Nanobody variants against a putative acetyltransferase from Bacillales

The starting design is a 113-residue nanobody that sits against strands, loops and neighboring helical residues of a putative acetyltransferase from Bacillales. All structures and binding effects here are computed, and none has been tested by experiment.

Target sequence: MKLEIFQPTIEQKHVFQNLMELYQYDFSEFESEDVDENGLFGYKYLDYYWTIPTHFPFLIKVDGNLAGFALVREIASEDSSCSSYLKICEFFIMKKYRKEGIGKQAAFHIFDLFQGVWEVAELETNLPAQKFWRKTISEYTNNEFVEIQRDHWPGPIQRFVTTESLPIQSLALLP

Starting nanobody, numbered sequentially rather than by an antibody scheme: DVQLVESGGGLVQPGGSLRLSCAASESIFRGQMMAWYRQGPGEQRELVAVIAGTGITNYADSVKGRFTISRDNAKNMVYLLMSNLRPEDTAVYYCNRLSGDPWGQGTQVTVSS

In silico complex, binder last:
Amino acid sequence: MKLEIFQPTIEQKHVFQNLMELYQYDFSEFESEDVDENGLFGYKYLDYYWTIPTHFPFLIKVDGNLAGFALVREIASEDSSCSSYLKICEFFIMKKYRKEGIGKQAAFHIFDLFQGVWEVAELETNLPAQKFWRKTISEYTNNEFVEIQRDHWPGPIQRFVTTESLPIQSLALLP
Amino acid sequence: DVQLVESGGGLVQPGGSLRLSCAASESIFRGQMMAWYRQGPGEQRELVAVIAGTGITNYADSVKGRFTISRDNAKNMVYLLMSNLRPEDTAVYYCNRLSGDPWGQGTQVTVSS
Repeated sequence: MKLEIFQPTIEQKHVFQNLMELYQYDFSEFESEDVDENGLFGYKYLDYYWTIPTHFPFLIKVDGNLAGFALVREIASEDSSCSSYLKICEFFIMKKYRKEGIGKQAAFHIFDLFQGVWEVAELETNLPAQKFWRKTISEYTNNEFVEIQRDHWPGPIQRFVTTESLPIQSLALLP
Repeated sequence: DVQLVESGGGLVQPGGSLRLSCAASESIFRGQMMAWYRQGPGEQRELVAVIAGTGITNYADSVKGRFTISRDNAKNMVYLLMSNLRPEDTAVYYCNRLSGDPWGQGTQVTVSS
């Protein structure tokens, strides 16, 4: 199995738009979003991923075939002790590829692309995602992550570091 | 004491090139995504380019294809190679990690015919 993760060009943005529709359909059982008059969910933040330097789009290929995408942001922290953290905003693997550990391997590759504090958040109602991310992050960090809550997010958040600079106890104190 | 030192700015004609350098203290640089910002007269500071410790880069739309950010992790250095400069690139350029504070003095780039 050959896994490729790369930043798309502007000419590949339409590929991303099409995959986003499949993702939005797949995700719709956990969110109450309706399609527009053209039958499209859309994604209003998509343009930011080609214009704002802290917004990173990635395409995922398996054996040369499009298999999914990831949207990653680096978010500036308001806490002076932590300058920023990385967030997986969206993560999608085509159903064909989900049962072979490919999602885990893709997540590991994404985590390897950046050094810093990571946060992954799941919807309270999306129990499969919660199980997937807990298992994936536990394997990636050798159980060195914490779970946190935020006022504006009702589900769990896993926080971990991909550098050796922060001990696990200090992650629980970050905002 | 001084944690960020930008250099390499100057006066250049449209279409010209400049290479900016940034020396950062290890406490700011180590393990951090580094960035170049710029601030034109009367404008807010804007993010121009970012580079992760692993070498992943990204750019503002206004500079894509013209600017190249790079880093030397052994020397705690960040660079910005600016090509095909335009008058609208005139600004004070700053390097930093993404959260800001503290800031260096910056380096002035002036593009004029």

Binder Met33 in CDR1 and Val50, Thr54, Ile56 and Asn58 in CDR2 cover a largely hydrophobic surface formed by target Pro53, Phe56, Leu113 and Phe114. Binder Gln32 hydrogen-bonds to target Ser83, and Leu98 in CDR3 rests against target Thr54 and Glu74. The nanobody's framework also takes part, with Leu47, Ala60, Asp61 and Lys64 meeting the target between Trp50 and Pro53. This design is the initial running best, and all changes are in the binder.

The first variant, p.Asn58Leu in CDR2, is predicted to weaken binding greatly. Asn58 hydrogen-bonds to the backbone of target Pro53 and His55 while lying against Pro53 and Phe56. Leucine is similar in size but cannot make those bonds, which may be why the variant has no reliable placement on the target.

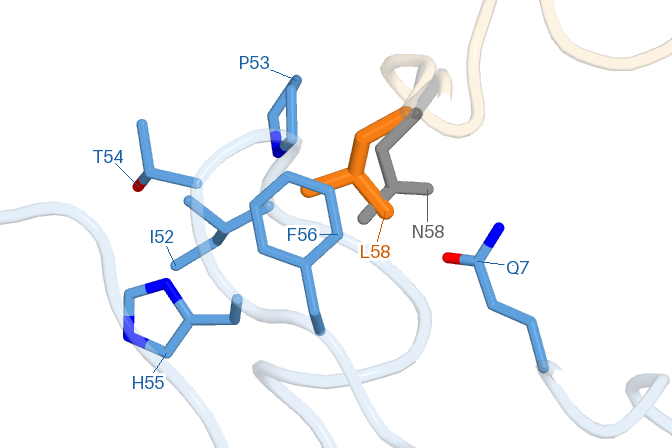
The p.Asn58Leu change is overlaid on the earlier pose, with the old side chain gray, the new one orange and target residues including Pro53, His55 and Phe56 blue. Dashes in these pictures mark polar contacts in a single prediction; the text goes by what most predictions agree on, which may be fewer bonds.

With p.Asn58Asp, computed binding goes down sharply, and no dependable pose emerges. Aspartate keeps the shape of asparagine but swaps its hydrogen-bond donor for a negatively charged oxygen. The target backbone at Pro53 and His55 probably needs that donor, so shape alone seems insufficient.

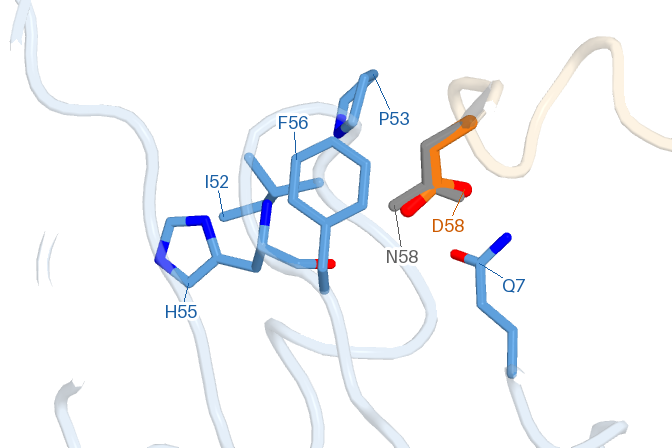
The p.Asn58Asp change is overlaid on the earlier pose beside target Pro53, His55 and Phe56.

The pair p.Met33Val + p.Asn58Lys is predicted to weaken binding severely, leaving the pose uncertain. Valine shortens the CDR1 side chain that reaches target Phe56, Glu74 and Phe114, while lysine replaces a compact amide with a long, charged group. Either could be responsible.

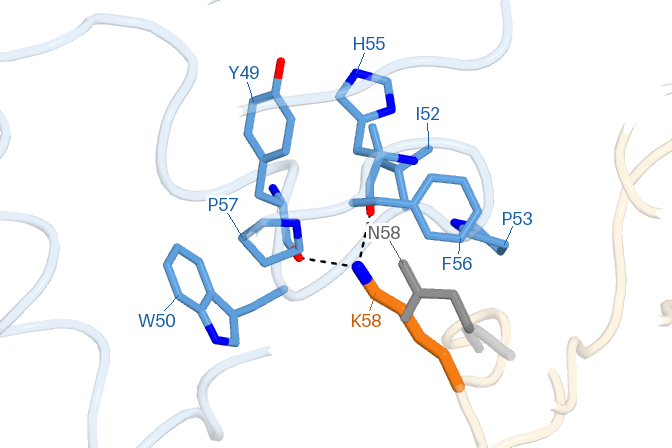
The p.Asn58Lys change is shown with target Trp50, Pro53, His55 and Phe56.

Computed binding goes up with p.Tyr59Phe + p.Leu98Val. In CDR2, residue 59 only grazes target Thr51 and Pro53, with or without its hydroxyl. In CDR3, the smaller valine meets target Thr54 and Glu74 just as leucine does. These contacts neither explain the gain nor separate the changes, and both are carried into the running best.

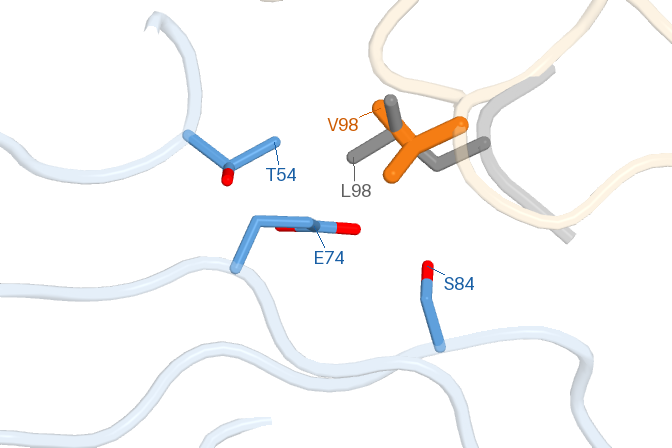
The p.Leu98Val change is shown with target Thr54, Glu74 and Ser84.

The CDR2 change p.Ile56Leu is predicted to strengthen binding. Isoleucine lies against target Phe56, Leu113 and Phe114, whereas leucine gives up Leu113 and reaches target Phe58. Moving the branch point farther from the backbone plausibly fits the side chain better into this aromatic cluster. Leu56 joins the running best.

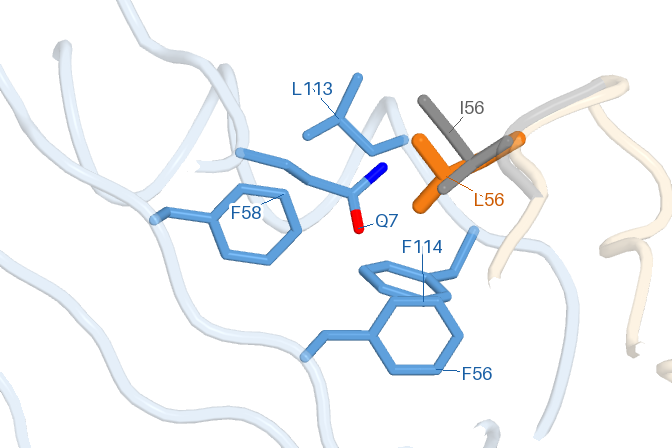
The p.Ile56Leu change appears among target Phe56, Phe58, Leu113 and Phe114.

At the same position, p.Leu56Ala sends computed binding far down. No trustworthy pose remains, and a methyl group is unlikely to span target Phe56, Phe58 and Phe114 as leucine does. Taken together, alanine, isoleucine and leucine suggest that hydrophobic bulk secures this site and shape refines the fit.

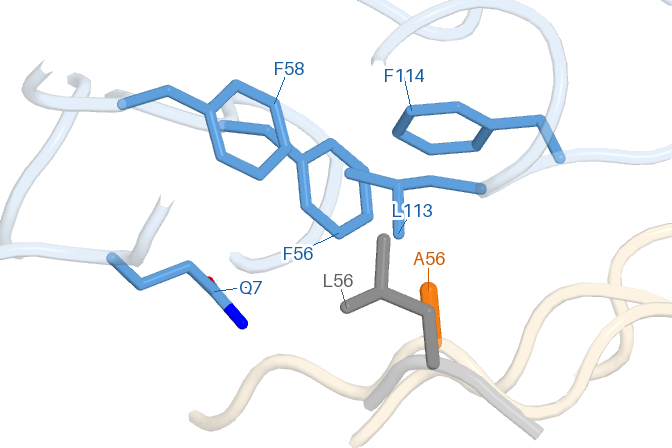
The p.Leu56Ala change is overlaid on the earlier pose beside target Phe56, Phe58 and Phe114.

Combining CDR1 and CDR2 changes, p.Arg30Ser + p.Gly53Ser is predicted to weaken binding greatly. In the running best, binder Arg30 and Gly53 just brush target Glu164 and Gln115, respectively. The variant sits differently, with Ser30 lacking a consistent partner and Ser53 skimming target Pro53 and Phe56. Glycine may allow a close approach or loop shape that serine cannot, although the loss of arginine could also matter.

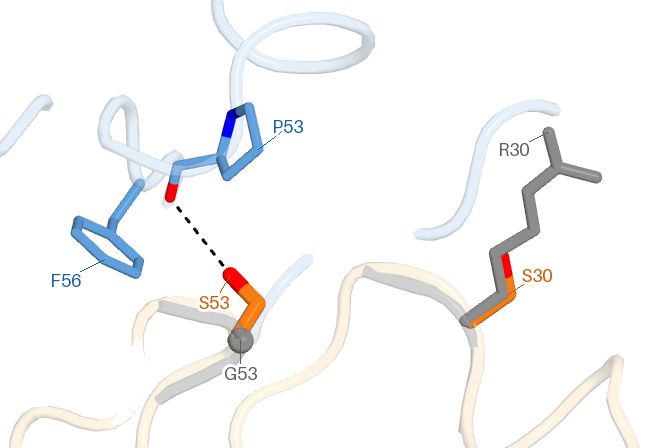
The p.Arg30Ser + p.Gly53Ser changes are shown with target Pro53 and Phe56, the earlier binder overlaid on the variant's pose.

For p.Asn58Leu + p.Arg97Lys, computed binding drops steeply and the nanobody cannot be placed with confidence. Arg97 in CDR3 has no persistent target contact beforehand, and lysine preserves its charge. Losing the Asn58 hydrogen bonds is a likely explanation, since leucine alone is already very damaging there. The effect of Lys97 remains unknown.

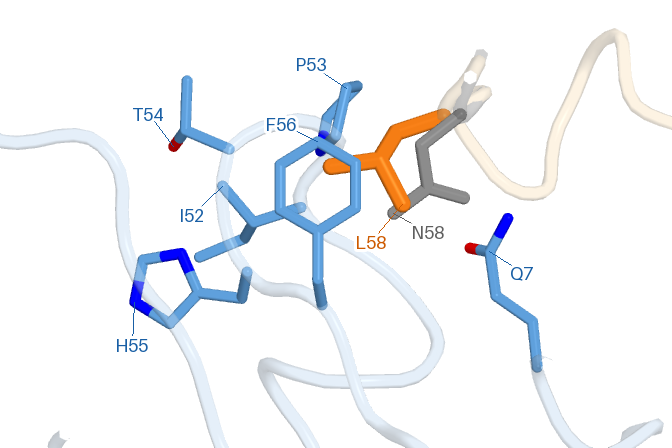
The p.Asn58Leu change is overlaid on the earlier pose near target Pro53, Thr54, His55 and Phe56.

A large predicted weakening follows p.Gly53Thr + p.Arg97Ser. The pose shifts, and binder residue 53 trades its faint contact with target Gln115 for a hydrogen bond to the backbone of target Pro53. Binder residue 97 has no stable partner in either form. A new hydrogen bond in a rearranged complex need not be a gain. Both variants that replace Gly53 sit differently, which suggests a role for glycine without isolating it.

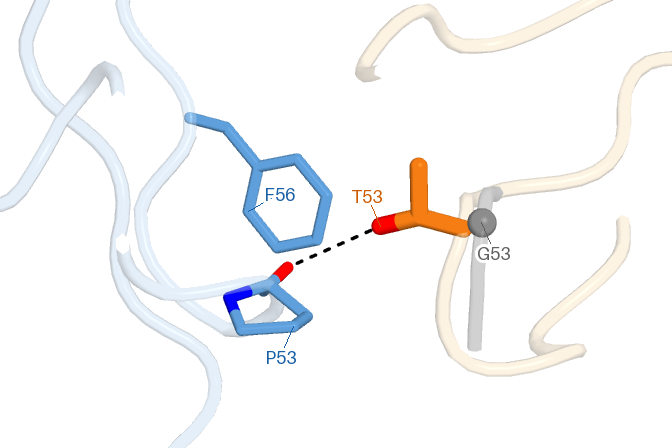
The p.Gly53Thr change is shown with target Pro53 and Phe56, the earlier binder overlaid on the variant's pose.

With p.Thr54Gly + p.Ser99Asn, computed binding goes down by a wide margin. Binder Thr54 normally hydrogen-bonds to the backbone of target Leu113 and nestles against Leu113, Phe114 and Gln115, while Ser99 in CDR3 touches target Ser83. In the variant's altered pose, Gly54 hardly reaches target Pro53, and Asn99 lies against target Ile5 and Phe6, bonding to the Ile5 backbone. Removing threonine's hydroxyl and methyl groups may release an anchor, but Asn99 could also favor the move.

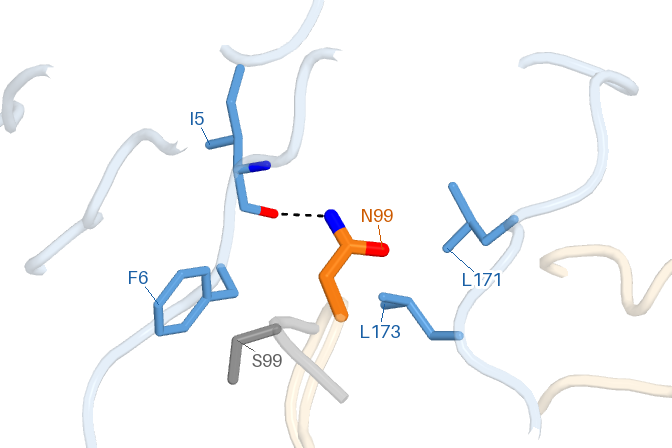
The p.Ser99Asn change is shown with target Ile5 and Phe6, the earlier binder overlaid on the variant's pose.

The variant p.Gly31Lys + p.Val50Ile is predicted to weaken binding substantially. In CDR1, Gly31 lightly touches target Gln115, Gly116 and Thr163, and lysine makes fuller contact with Gln115. Binder Ile50 keeps valine's partners, target Pro53 and Phe56. The losses appear elsewhere, as binder Leu47 and Val98 leave target Thr54 and binder Ser99 leaves target Ser83. Added bulk at either changed position may prop that side of the interface open.

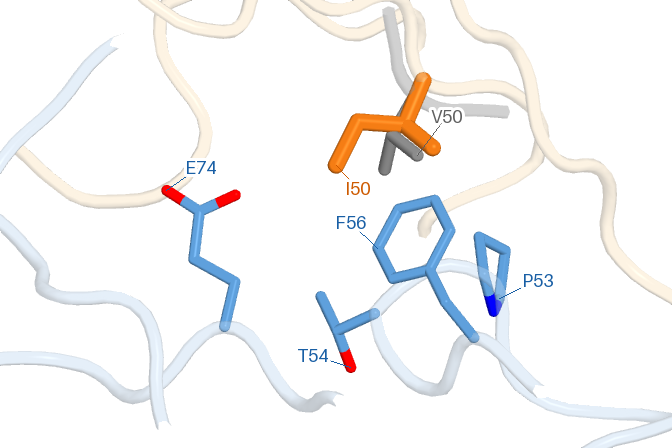
The p.Val50Ile change appears with target Pro53, Thr54, Phe56 and Glu74.

Computed binding falls heavily with p.Arg30Gln + p.Thr57Leu. The nanobody adopts another pose, and its residue 30 loses the marginal contact with target Glu164. The backbone of CDR2 residue 57 now bonds to the backbone of target Gln115 instead of to target Gln7. Leucine could in principle make the original backbone bond, so any effect of its side chain is probably indirect, and the contacts do not show which change drives the loss.

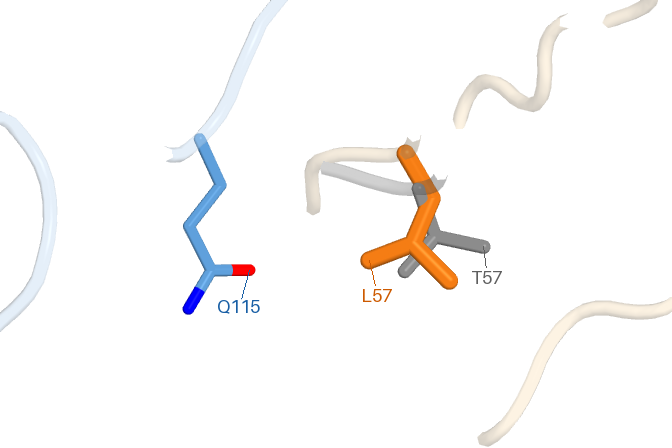
The p.Thr57Leu change is shown with target Gln115, the earlier binder overlaid on the variant's pose.

On its own, p.Ser99Asp is predicted to weaken binding greatly. The complex rearranges, and binder residue 99 leaves target Ser83 to rest on target Ile5 and bond to its backbone. The target segment leading to Ser83 includes the acidic Glu74, Glu78 and Asp79, so an added negative charge may be repelled from the original site.

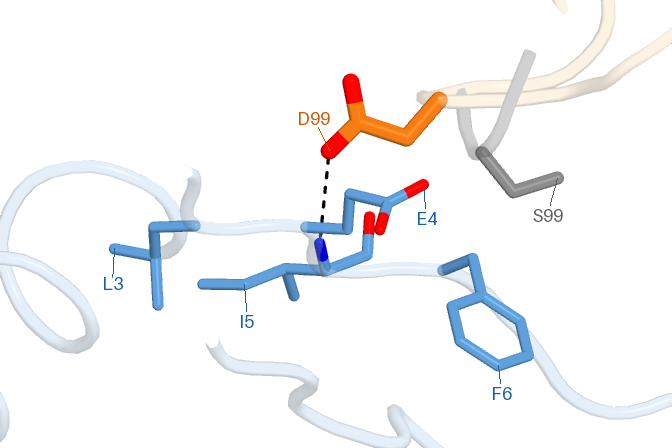
The p.Ser99Asp change is shown with target Leu3, Glu4, Ile5 and Phe6, the earlier binder overlaid on the variant's pose.

With p.Ser99Lys, computed binding goes up sharply. Lysine lies against target Ser83 as serine does, so direct contacts alone do not account for the gain. A long, positively charged side chain may complement the acidic stretch around target Asp79, an inference that also fits the opposite result with aspartate. Lys99 is carried into the running best.

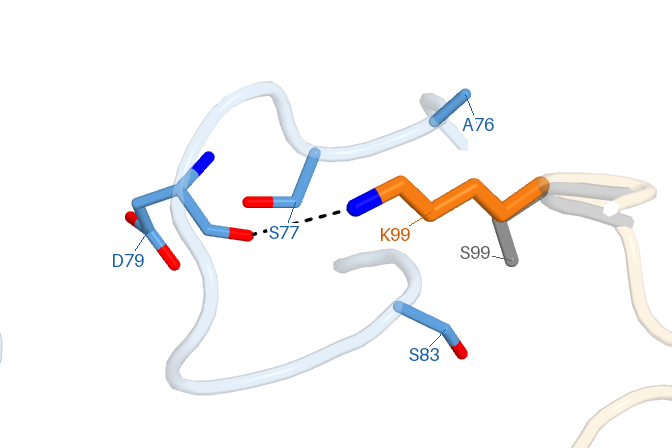
The p.Ser99Lys change appears with target Ala76, Ser77, Asp79 and Ser83.

The change p.Lys99His is predicted to weaken binding. Histidine settles against target Ala76 and Ser84 instead of Ser83. Its binder neighbor Val98 gains a backbone hydrogen bond to target Ser83 but loses contact with target Thr54. Being shorter and mostly neutral, histidine probably offers less attraction to the acidic stretch. The running best keeps lysine.

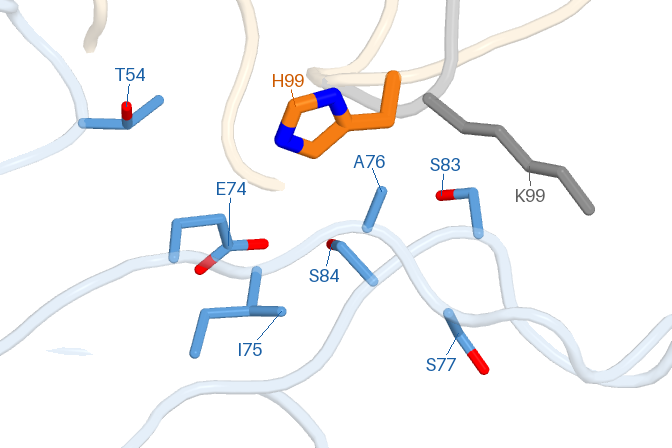
The p.Lys99His change is shown with target Thr54, Ala76, Ser83 and Ser84.

The reversion p.Phe59Tyr leaves computed binding essentially unchanged. Either ring makes only glancing contact with target Thr51 and Pro53. The hydroxyl therefore seems unimportant, which points to Val98 as the likelier source of the earlier paired gain, although the surrounding sequence now differs. Phe59 stays in the running best.

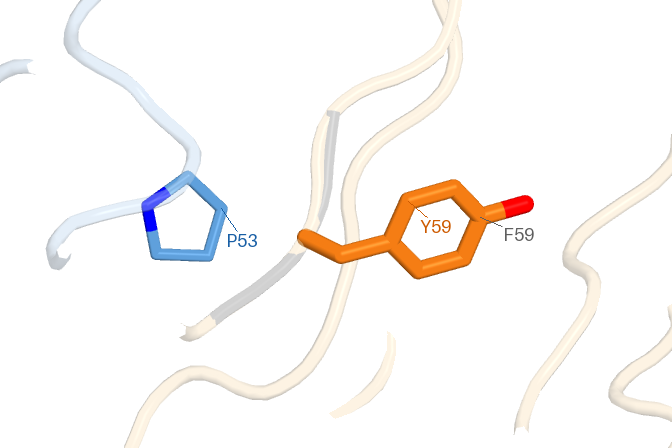
The p.Phe59Tyr change is shown beside target Pro53.

Predicted binding holds about level with p.Phe59Val. Valine skims target Thr51 and Pro53 as phenylalanine does, and binder Lys99 gains a hydrogen bond to the backbone of target Ser77 without a clear net benefit. An aromatic ring appears unnecessary at this edge of the interface, and the running best is unchanged.

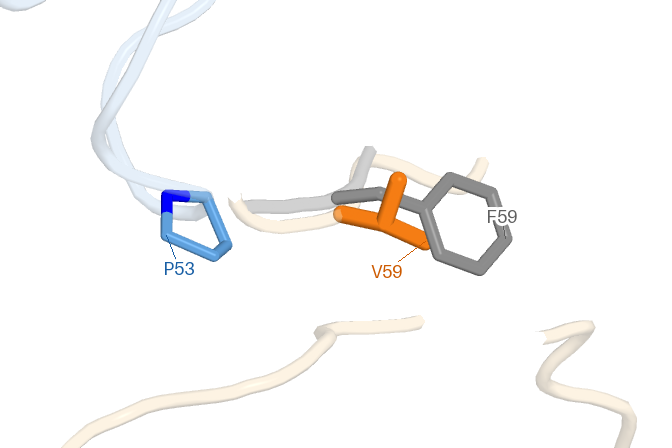
The p.Phe59Val change is shown beside target Pro53.

The best design overall carries p.Ile56Leu + p.Tyr59Phe + p.Leu98Val + p.Ser99Lys. Its computed binding is far stronger than that of the starting design, and its interface is modeled with confidence. In that complex, binder Ala52 also meets target Phe114, binder Arg97 meets target Ser83, and binder Val98 reaches target Ser84.

Final sequence: DVQLVESGGGLVQPGGSLRLSCAASESIFRGQMMAWYRQGPGEQRELVAVIAGTGLTNFADSVKGRFTISRDNAKNMVYLLMSNLRPEDTAVYYCNRVKGDPWGQGTQVTVSS

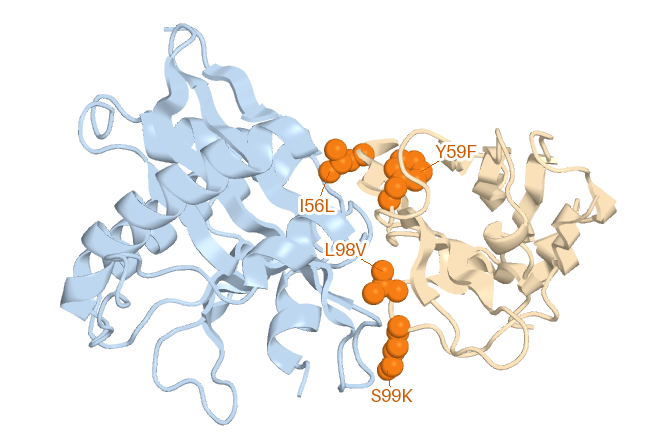
The whole final complex is shown with the target pale blue, the binder pale orange and the side chains that differ from the start as orange spheres.

The predictions favor a binder that covers the target's hydrophobic surface and satisfies the backbone groups beside it. Leucine is the best side chain tried at binder position 56, against target Phe56, Phe58 and Phe114. Position 58 favors asparagine, whose neutral amide bonds to the backbone of target Pro53 and His55. In CDR3, lysine is preferred at 99, plausibly for its reach and positive charge, and a compact valine probably suits 98. Binder position 59 accepts tyrosine, phenylalanine or valine.

The predictions also favor keeping binder Gly31, Met33, Val50, Gly53, Thr54 and Thr57, along with Arg30, although that evidence comes only from paired changes. The clearest things to avoid in the binder are trimming position 56 to alanine, replacing the amide at 58 with a hydrophobic or acidic group, and placing a negative charge at 99.